How does an antibody grip a surface where exposed aromatic rings, acidic side chains and arginines lie close together? It has to cover the greasy parts without leaving charges or backbone groups stranded. That is the problem posed by this site on a bacterial peptidase S24/S26A/S26B/S26C domain-containing protein.

Target: MHTYSASYYASTREVHEGVMLTLPMFIESVKCGFPSPADGHQEQLELDEYLIRNPNATFLLRASGESMIGVGIYDGDLLVVDRAEQAVAGRIVIVRIYDEFTCKRLIRYNDAWWLKAENPTFKAFPIPEDAEIFGVVTRNIHDLLKA

Starting antibody Fv: VH: QVQLQQSGPGLVKPSGTLSLTCAVSGASVSSLYEWSWVRQSPGRGLEWIGGIELGGTTYYSPSLKSRVTMSVDQPKNQFSLHLTSVTAADTAVYYCARFAFSSAYWGQGTLVTVSS VL: DIQLTQSPSSLSVSVGDRVTITCRASQAVYNWLAWYQQKPGKAPKLLLYAANNLASGVPSRFSGSGSGTDFTLTISSLQPEDFATYYCQHRNYLLFFGGGTKVEIK

Computed backbone of the complex, before any changes:
């Protein structure tokens, strides 16, 4: 079995109401590598509503290891995990395996359910009997201020 | 190899608190696994009550959430159910359980009767 | 909240009959639905997981189909030990059960 441990939190809190964080969002895209237009139209964005579809089913986990670097998930990233989202084949999921959370892509192969790393040095494996699909990774947050 | 052994009183007075405990062997309750309670009354079938995992995170059925609490006793390798303000409608067989990807583990069941 | 509606609530059948039980979810649950068999005085026994996968030790006369919202448990040729109550269960996040289907001797 080829697994990487995802970081996990000892507890979470159910949040029914929170502080509404509303930020301006420019409508026009920024071009990387060239100057962007100085002005653009803005919309107000409620950041929690944009990022979190199912607040009562959403949890945060910290990624650990390098098994998912092929999809832009790096060691130390904060993962937004939604337990109410459908874990359909092709989605990135968190699975409980042997007292650990692990982050993998869910695939259907040979009439079984398999877990695949997004790093070619790791082999896919079938979901173990005692495992549990915890939830779907909907976002990752990578801190670009870190080395 | 996971085995679940239930204990607790089978008779509770109306308006009292139903309390049950499940002893786990073959696994640690302090693991990441979710440990569940399910009940079954005549005519209503199986009803998921909720679950608890490491760190005390709980998942409760919305219909029971206001009356249910769950806890983990790590030294005894046990998890517990508490249901408050019980009525005759809470008379049921109560099961502890763990639901895994391709398996399910159940306790032996405890009939709890709510009666004066 | 996801509600699981089983039909029929009961049926009377004979040994050798083909039995079909349905479970409908109020919202899509993809493949994460389990089926259980329960005999009087016993804890439920897992029959099927992920809609159509047989649990260990379950006879091949049991099969499952469906995805999304509509699921079916089939017993191809009922045996005497198959008279029981059958439940579906959503296996993702909130683990709700269907109302059950009692399979009785005709």
């Amino acid at each position: 079995m080829h697994t990487y441990s995802a970081s996990y939190y000892a507890s979470t809190r159910e949040v029914h109401e929170g502080v509404m964080l509303t930020l301006p969002m420019f409508i026009e895209s920024v071009k990387c590598g060239f100057p962007s237009p100085a002005d653009g139209h803005q919309e107000q964005l409620e950041l929690d509503e944009y990022l979190i579809r199912n607040p009562n089913a959403t949890f945060l986990l910290r990624a650990s290891g390098e098994s998912m670097i092929g999809v832009g998930i790096y060691d130390g990233d904060l993962l937004v995990v939604d337990r109410a989202e459908q874990a359909v084949a092709g989605r990135i999921v968190i699975v409980r395996i042997y007292d650990e959370f692990t982050c993998k892509r869910l695939i259907r192969y040979n009439d079984a359910w398999w877990l695949k790393a997004e790093n070619p040095t790791f082999k896919a494996f079938p979901i173990p009997e005692d495992a549990e699909i915890f939830g779907v990774v909907t976002r990752n947050i990578h801190d670009l201020l870190k080395a | 190899q996971v085995q679940l052994q239930q204990s607790g009183p089978g008779l509770v007075k109306p308006s009292g608190t139903l309390s049950l405990t499940c002893a786990v062997s073959g696994a640690s309750v302090s693991s990441l696994y979710e440990w569940s309670w399910v009940r079954q009354s005549p005519g209503r079938g199986l009803e998921w009550i909720g679950g608890i995992e490491l760190g005390g995170t709980t998942y409760y059925s919305p219909s029971l959430k206001s009356r249910v609490t769950m806890s983990v006793d790590q030294p005894k390798n046990q998890f517990s159910l508490h249901l408050t303000s019980v009525t005759a409608a809470d008379t049921a067989v109560y099961y502890c359980a763990r639901f895994a990807f391709s398996s399910a583990y159940w306790g032996q069941g405890t009939l709890v009767t709510v009666s004066s | 909240d996801i509600q699981l509606t089983q039909s029929p609530s009961s049926l009377s059948v004979s040994v050798g009959d083909r039995v079909t039980i349905t479970c409908r979810a109020s919202q899509a649950v993809y493949n994460w639905l389990a089926w259980y068999q329960q005999k009087p005085g016993k804890a439920p026994k897992l029959l099927l997981y992920a809609a159509n996968n047989l649990a260990s030790g379950v006879p091949s006369r049991f099969s499952g189909s469906g995805s999304g919202t509509d699921f079916t448990l089939t017993i191809s040729s009922l045996q005497p030990e198959d008279f029981a109550t059958y439940y579906c269960q959503h296996r993702n996040y909130l683990l709700f059960f269907g109302g059950g289907t009692k399979v009785e001797i005709k």

Binder residues carry H: for the heavy chain or L: for the light chain, target residues have no prefix, and numbering is sequential along each chain. Every structure and change in binding described here is predicted rather than measured. Each candidate is built on the parent, the best design so far.

Problem: What does L:Y30R + L:W32F do in CDR-L1?

Solution: The modelled interface deteriorates sharply, and the parent stays. Both original rings lie against A87 and W113, while L:Y30 hydrogen-bonds to the backbone of A89 and L:W32 to that of A87. The candidate cannot be placed reliably, but losing a ring and the indole's hydrogen-bond donor is a plausible cause.

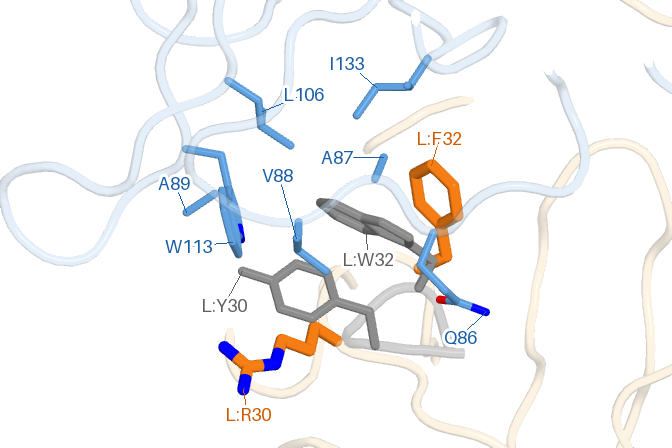
L:Y30R + L:W32F beside A87, A89 and W113, with old side chains gray, new ones orange and target residues blue. Throughout, dashed lines are the polar contacts of just the one model drawn; the discussion ignores those that don't recur across predictions.

Problem: How does H:S102P + L:Y93F fare?

Solution: It is expected to hurt badly and is dropped. In CDR-H3, H:S102 pairs its backbone with that of E129, while L:Y93 rests on A57 and R83. Proline lacks an amide hydrogen and may disrupt the pairing, though no dependable structure confirms this.

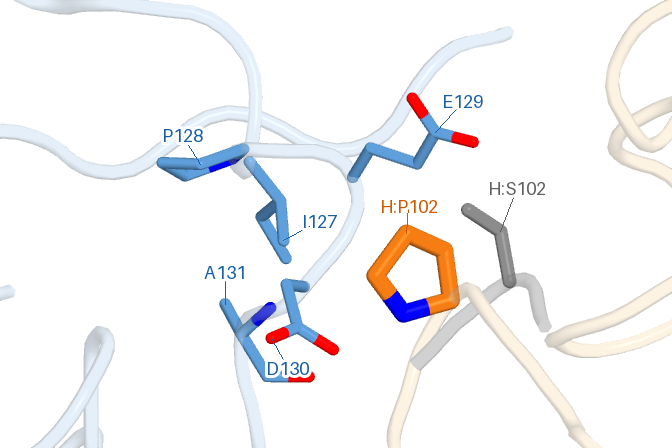
H:S102P beside target residues I127 to A131.

Problem: What follows from L:A50F alone?

Solution: Predicted binding falls steeply, so alanine stays. This CDR-L2 residue only grazes W113. There may be no room for a phenyl ring, although the resulting arrangement is too uncertain to show a clash.

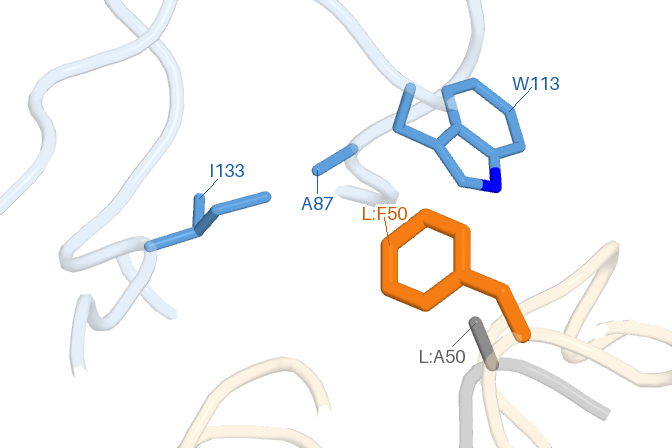
L:A50F near A87, W113 and I133.

Problem: And H:L32F, in CDR-H1?

Solution: The modelled interface improves, making this the parent. Like leucine, phenylalanine contacts D99, E100 and F101 and bonds to R96 through its backbone. Its broader face may fit better, but those unchanged partners do not explain the gain. Elsewhere, H:Y59 settles against R83 and H:S103 loses its bond to D130.

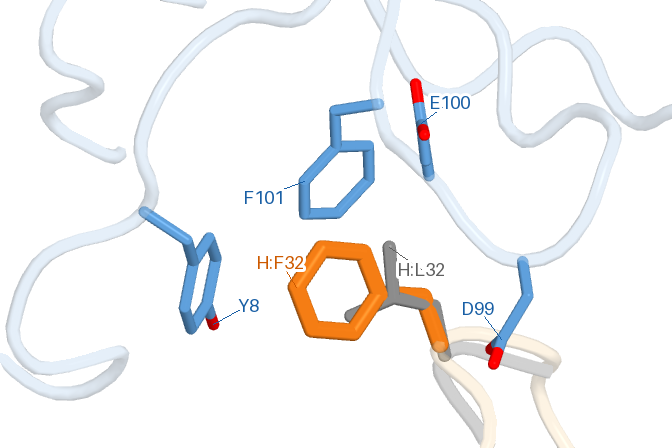
H:L32F beside D99, E100 and F101.

Problem: What comes of H:E34S + H:A100G?

Solution: The pair is expected to help and is carried forward. H:E34 gives up salt bridges to R83 and R96, while the serine hydrogen-bonds to E132. The glutamate lies near E132 in the starting design, so relief of repulsion may contribute. Glycine loosens the alanine's contact with D130, but H:S103 gains bonds to E129 and D130. Neither substitution can be credited alone.

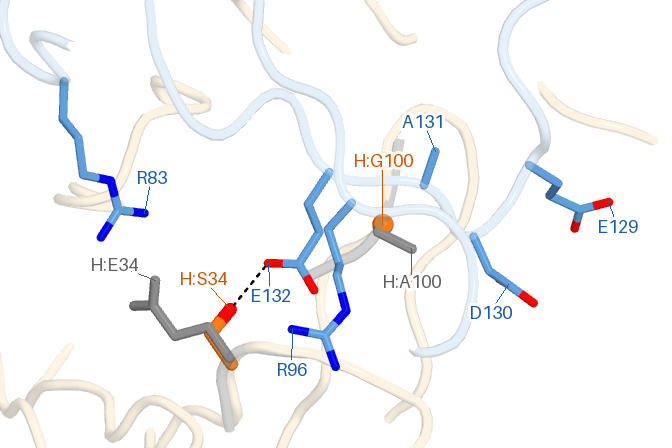
H:E34S + H:A100G among R83, R96, D130 and E132.

Problem: Where does H:L54F + H:T57I + L:L95T lead?

Solution: The modelled interface improves, and all three enter the parent. In CDR-H2, H:F54 lies against R96, which leucine hardly reaches, and H:I57 meets F59, where threonine has no lasting contact. A ring suits arginine's flat, charged end, and isoleucine suits an aromatic neighbour, so both may contribute. Light position 95 stays clear of the target, and its share is unknown.

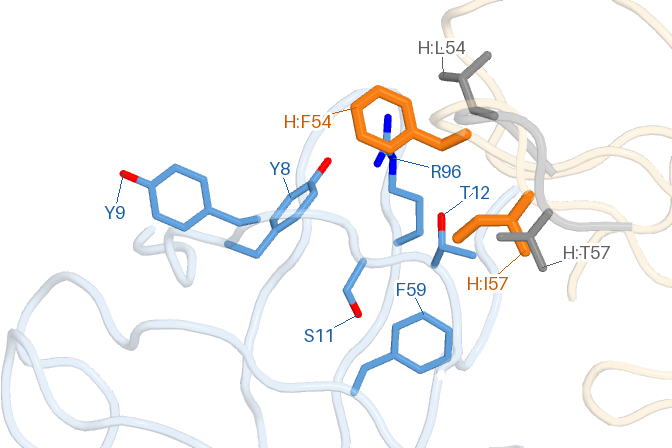
H:L54F + H:T57I with Y8, Y9, F59 and R96.

Problem: What happens with H:S102K + L:W32M?

Solution: A large loss in binding is predicted, and the parent stands. Methionine merely brushes Q86 and A87, abandoning tryptophan's contacts with L106, W113 and I133. Lysine bonds to the I127 backbone but loses serine's backbone pairing with E129. The antibody also shifts, perhaps because both footholds are disturbed.

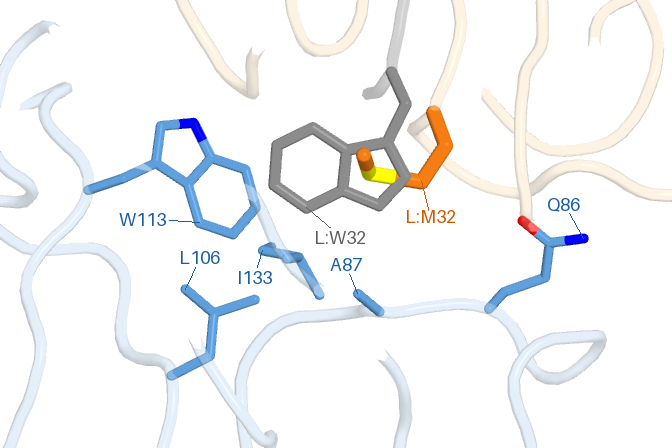
L:W32M near A87, L106, W113 and I133.

Problem: How about H:S31Q + H:F101E?

Solution: This is expected to hurt severely and is discarded. H:S31 is marginal to the interface, whereas H:F101 nestles against W113, I127 and I133. No trustworthy placement emerges, but a carboxylate in that hydrophobic patch is the likelier culprit.

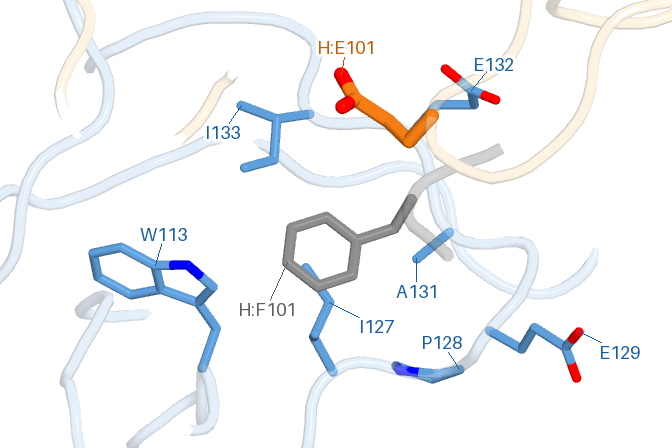
H:F101E among W113, I127, E129 and I133.

Problem: What is the effect of H:S31H + L:N53S + L:Y93M?

Solution: The modelled interface deteriorates, so none is kept. Histidine gains contact with Y98, but serine loses the asparagine's bond to the D111 backbone, and methionine covers A57 and R83 without reaching A84 as tyrosine does. H:I57 also leaves F59. These losses apparently outweigh the gain.

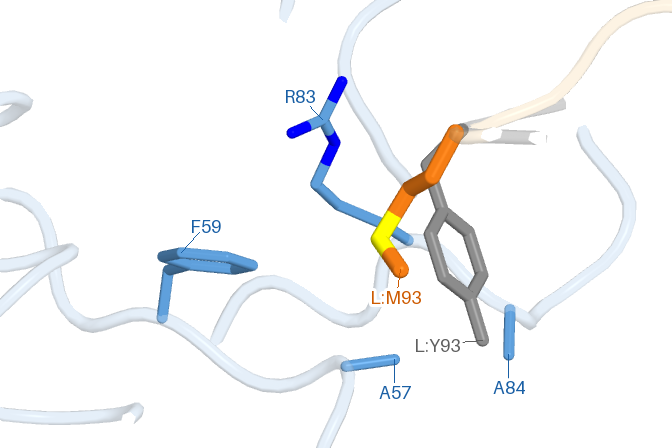
L:Y93M beside A57, F59, R83 and A84.

Problem: How does H:S34D + L:V29I + L:R91K compare with the parent?

Solution: It is expected to hurt and is set aside. Aspartate bridges to R83 but replaces serine's bonds to E132 with a like-charge encounter. Lysine mirrors this, pairing with E132 while approaching R83. Each attraction thus seems to come with a repulsion. Light position 29 still only skims Q86.

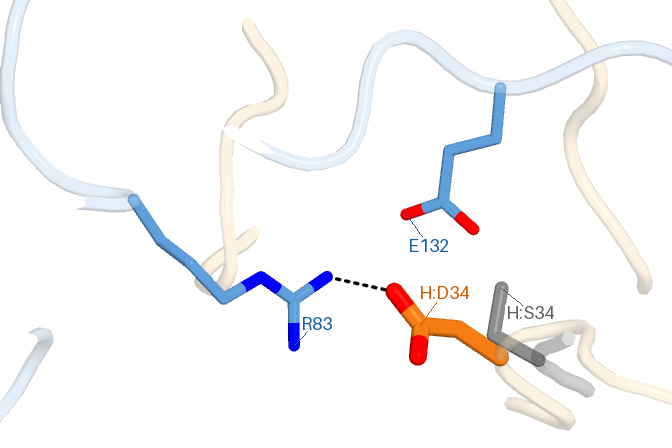
H:S34D with R83 and E132.

Problem: What does H:E53D + L:N31T bring?

Solution: Predicted binding is essentially unchanged, and the parent is retained. Aspartate keeps the bridge to R83 and adds one to R96, but sits near E132. Threonine gives up most of the asparagine's contact with W113, and H:S34 loses a bond to E132. Gains and losses may cancel.

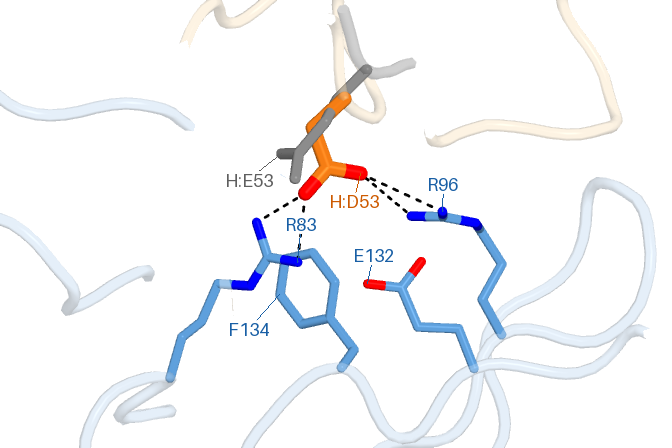
H:E53D among R83, R96, E132 and F134.

Problem: And H:Y33T + H:Y59M + L:N53E?

Solution: The modelled interface deteriorates, leaving the parent in place. Threonine bonds to E132 but forfeits the ring's contacts with R96, F101 and F134. Methionine trades a bond to R83 for contact with F59, and glutamate trades the D111 backbone for a salt bridge to R108. H:F54 also leaves R96, so lost aromatic cover may be the cost.

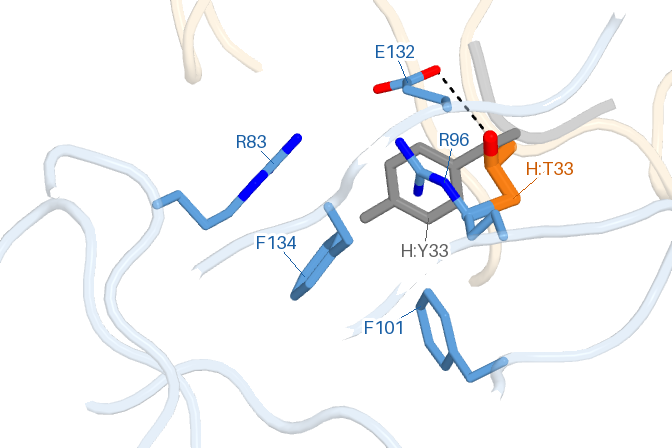
H:Y33T near R96, F101, E132 and F134.

Problem: What results from H:F54T + L:Y30K?

Solution: Together they are expected to hurt, and both rings stay. Threonine loses the contact with R96. Lysine lies along Q86 and V88 but lacks tyrosine's hold on A87, W113 and the A89 backbone. Broad, flat side chains seem to suit these positions, though the effects cannot be separated.

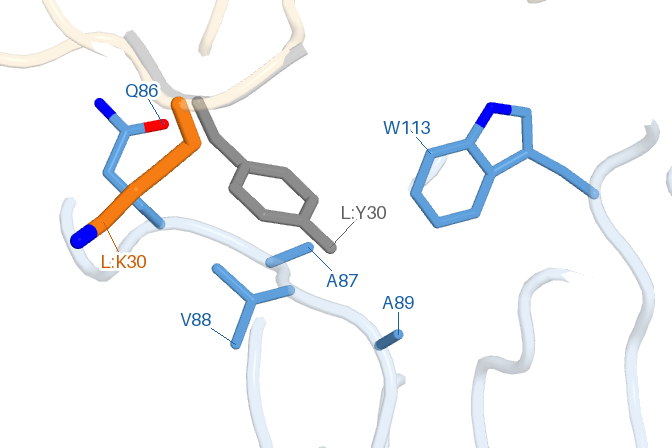
L:Y30K beside Q86, V88, A89 and W113.

Problem: How does CDR-H3 take H:F101Y + H:S103K?

Solution: The modelled interface deteriorates, and the pair is dropped. Tyrosine preserves the backbone bonds but loses I133, perhaps because its hydroxyl fits poorly there. Lysine forms a salt bridge with E129 at the expense of serine's hydrogen bonds to E129 and D130.

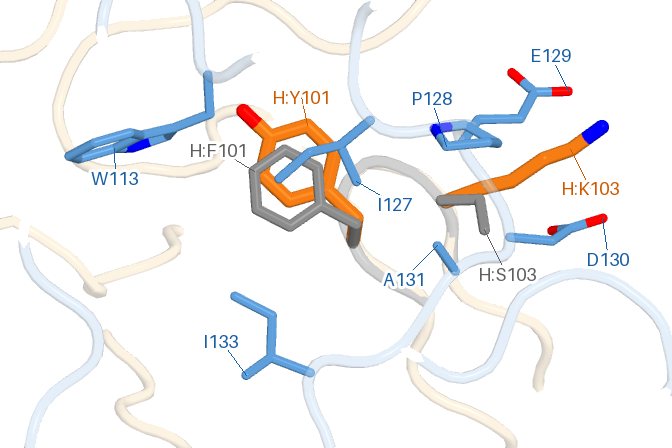
H:F101Y + H:S103K with W113, I127, E129, D130 and I133.

Problem: What does L:W32G do by itself?

Solution: It is expected to hurt greatly, so tryptophan remains. Glycine keeps neither the bond to the A87 backbone nor the contacts with A87, L106, W113 and I133. This lone substitution isolates the tryptophan's importance, which probably lies in filling a hydrophobic patch while donating a hydrogen bond.

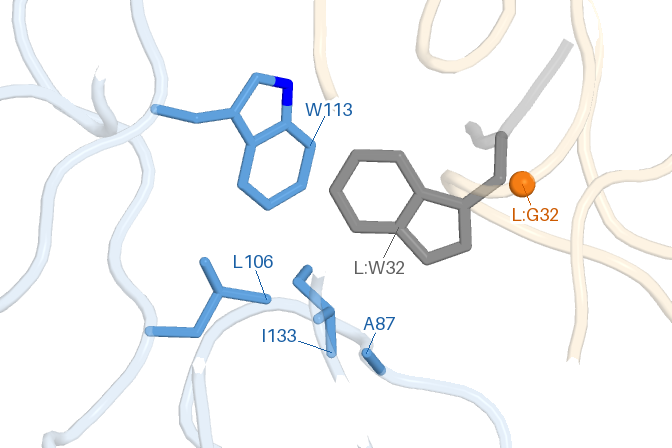
L:W32G beside A87, L106, W113 and I133.

The best design overall carries H:L32F + H:E34S + H:L54F + H:T57I + H:A100G + L:L95T, and its modelled interface is far better than the starting one.

Final sequences: VH: QVQLQQSGPGLVKPSGTLSLTCAVSGASVSSFYSWSWVRQSPGRGLEWIGGIEFGGITYYSPSLKSRVTMSVDQPKNQFSLHLTSVTAADTAVYYCARFGFSSAYWGQGTLVTVSS VL: DIQLTQSPSSLSVSVGDRVTITCRASQAVYNWLAWYQQKPGKAPKLLLYAANNLASGVPSRFSGSGSGTDFTLTISSLQPEDFATYYCQHRNYLTFFGGGTKVEIK

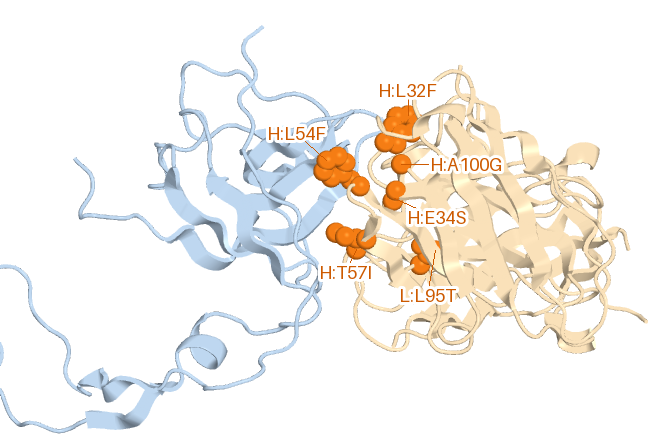
The final complex, with the target pale blue, the binder pale orange and side chains that differ from the start as orange spheres.

What does this target want from a binder? The predictions favor aromatics around W113: above all tryptophan at L:32, along with tyrosine at L:30 and phenylalanine at H:101, while L:50 stays small. They also favor phenylalanine at H:32, rings at H:33 and H:54 against R96, and a hydrophobic side chain at H:57 against F59. Along the acidic stretch from E129 to E132, they prefer serines at H:34, H:102 and H:103, bonding through backbone or hydroxyl. Only the preferences at L:32, L:50 and H:32 are supported by lone substitutions.

The predictions argue against shrinking the aromatic anchors or making them charged, against bulk at L:50, and against proline where CDR-H3 pairs with the target's backbone. They also discourage adding charge between R83 and E132, where attracting one neighbour can mean repelling the other.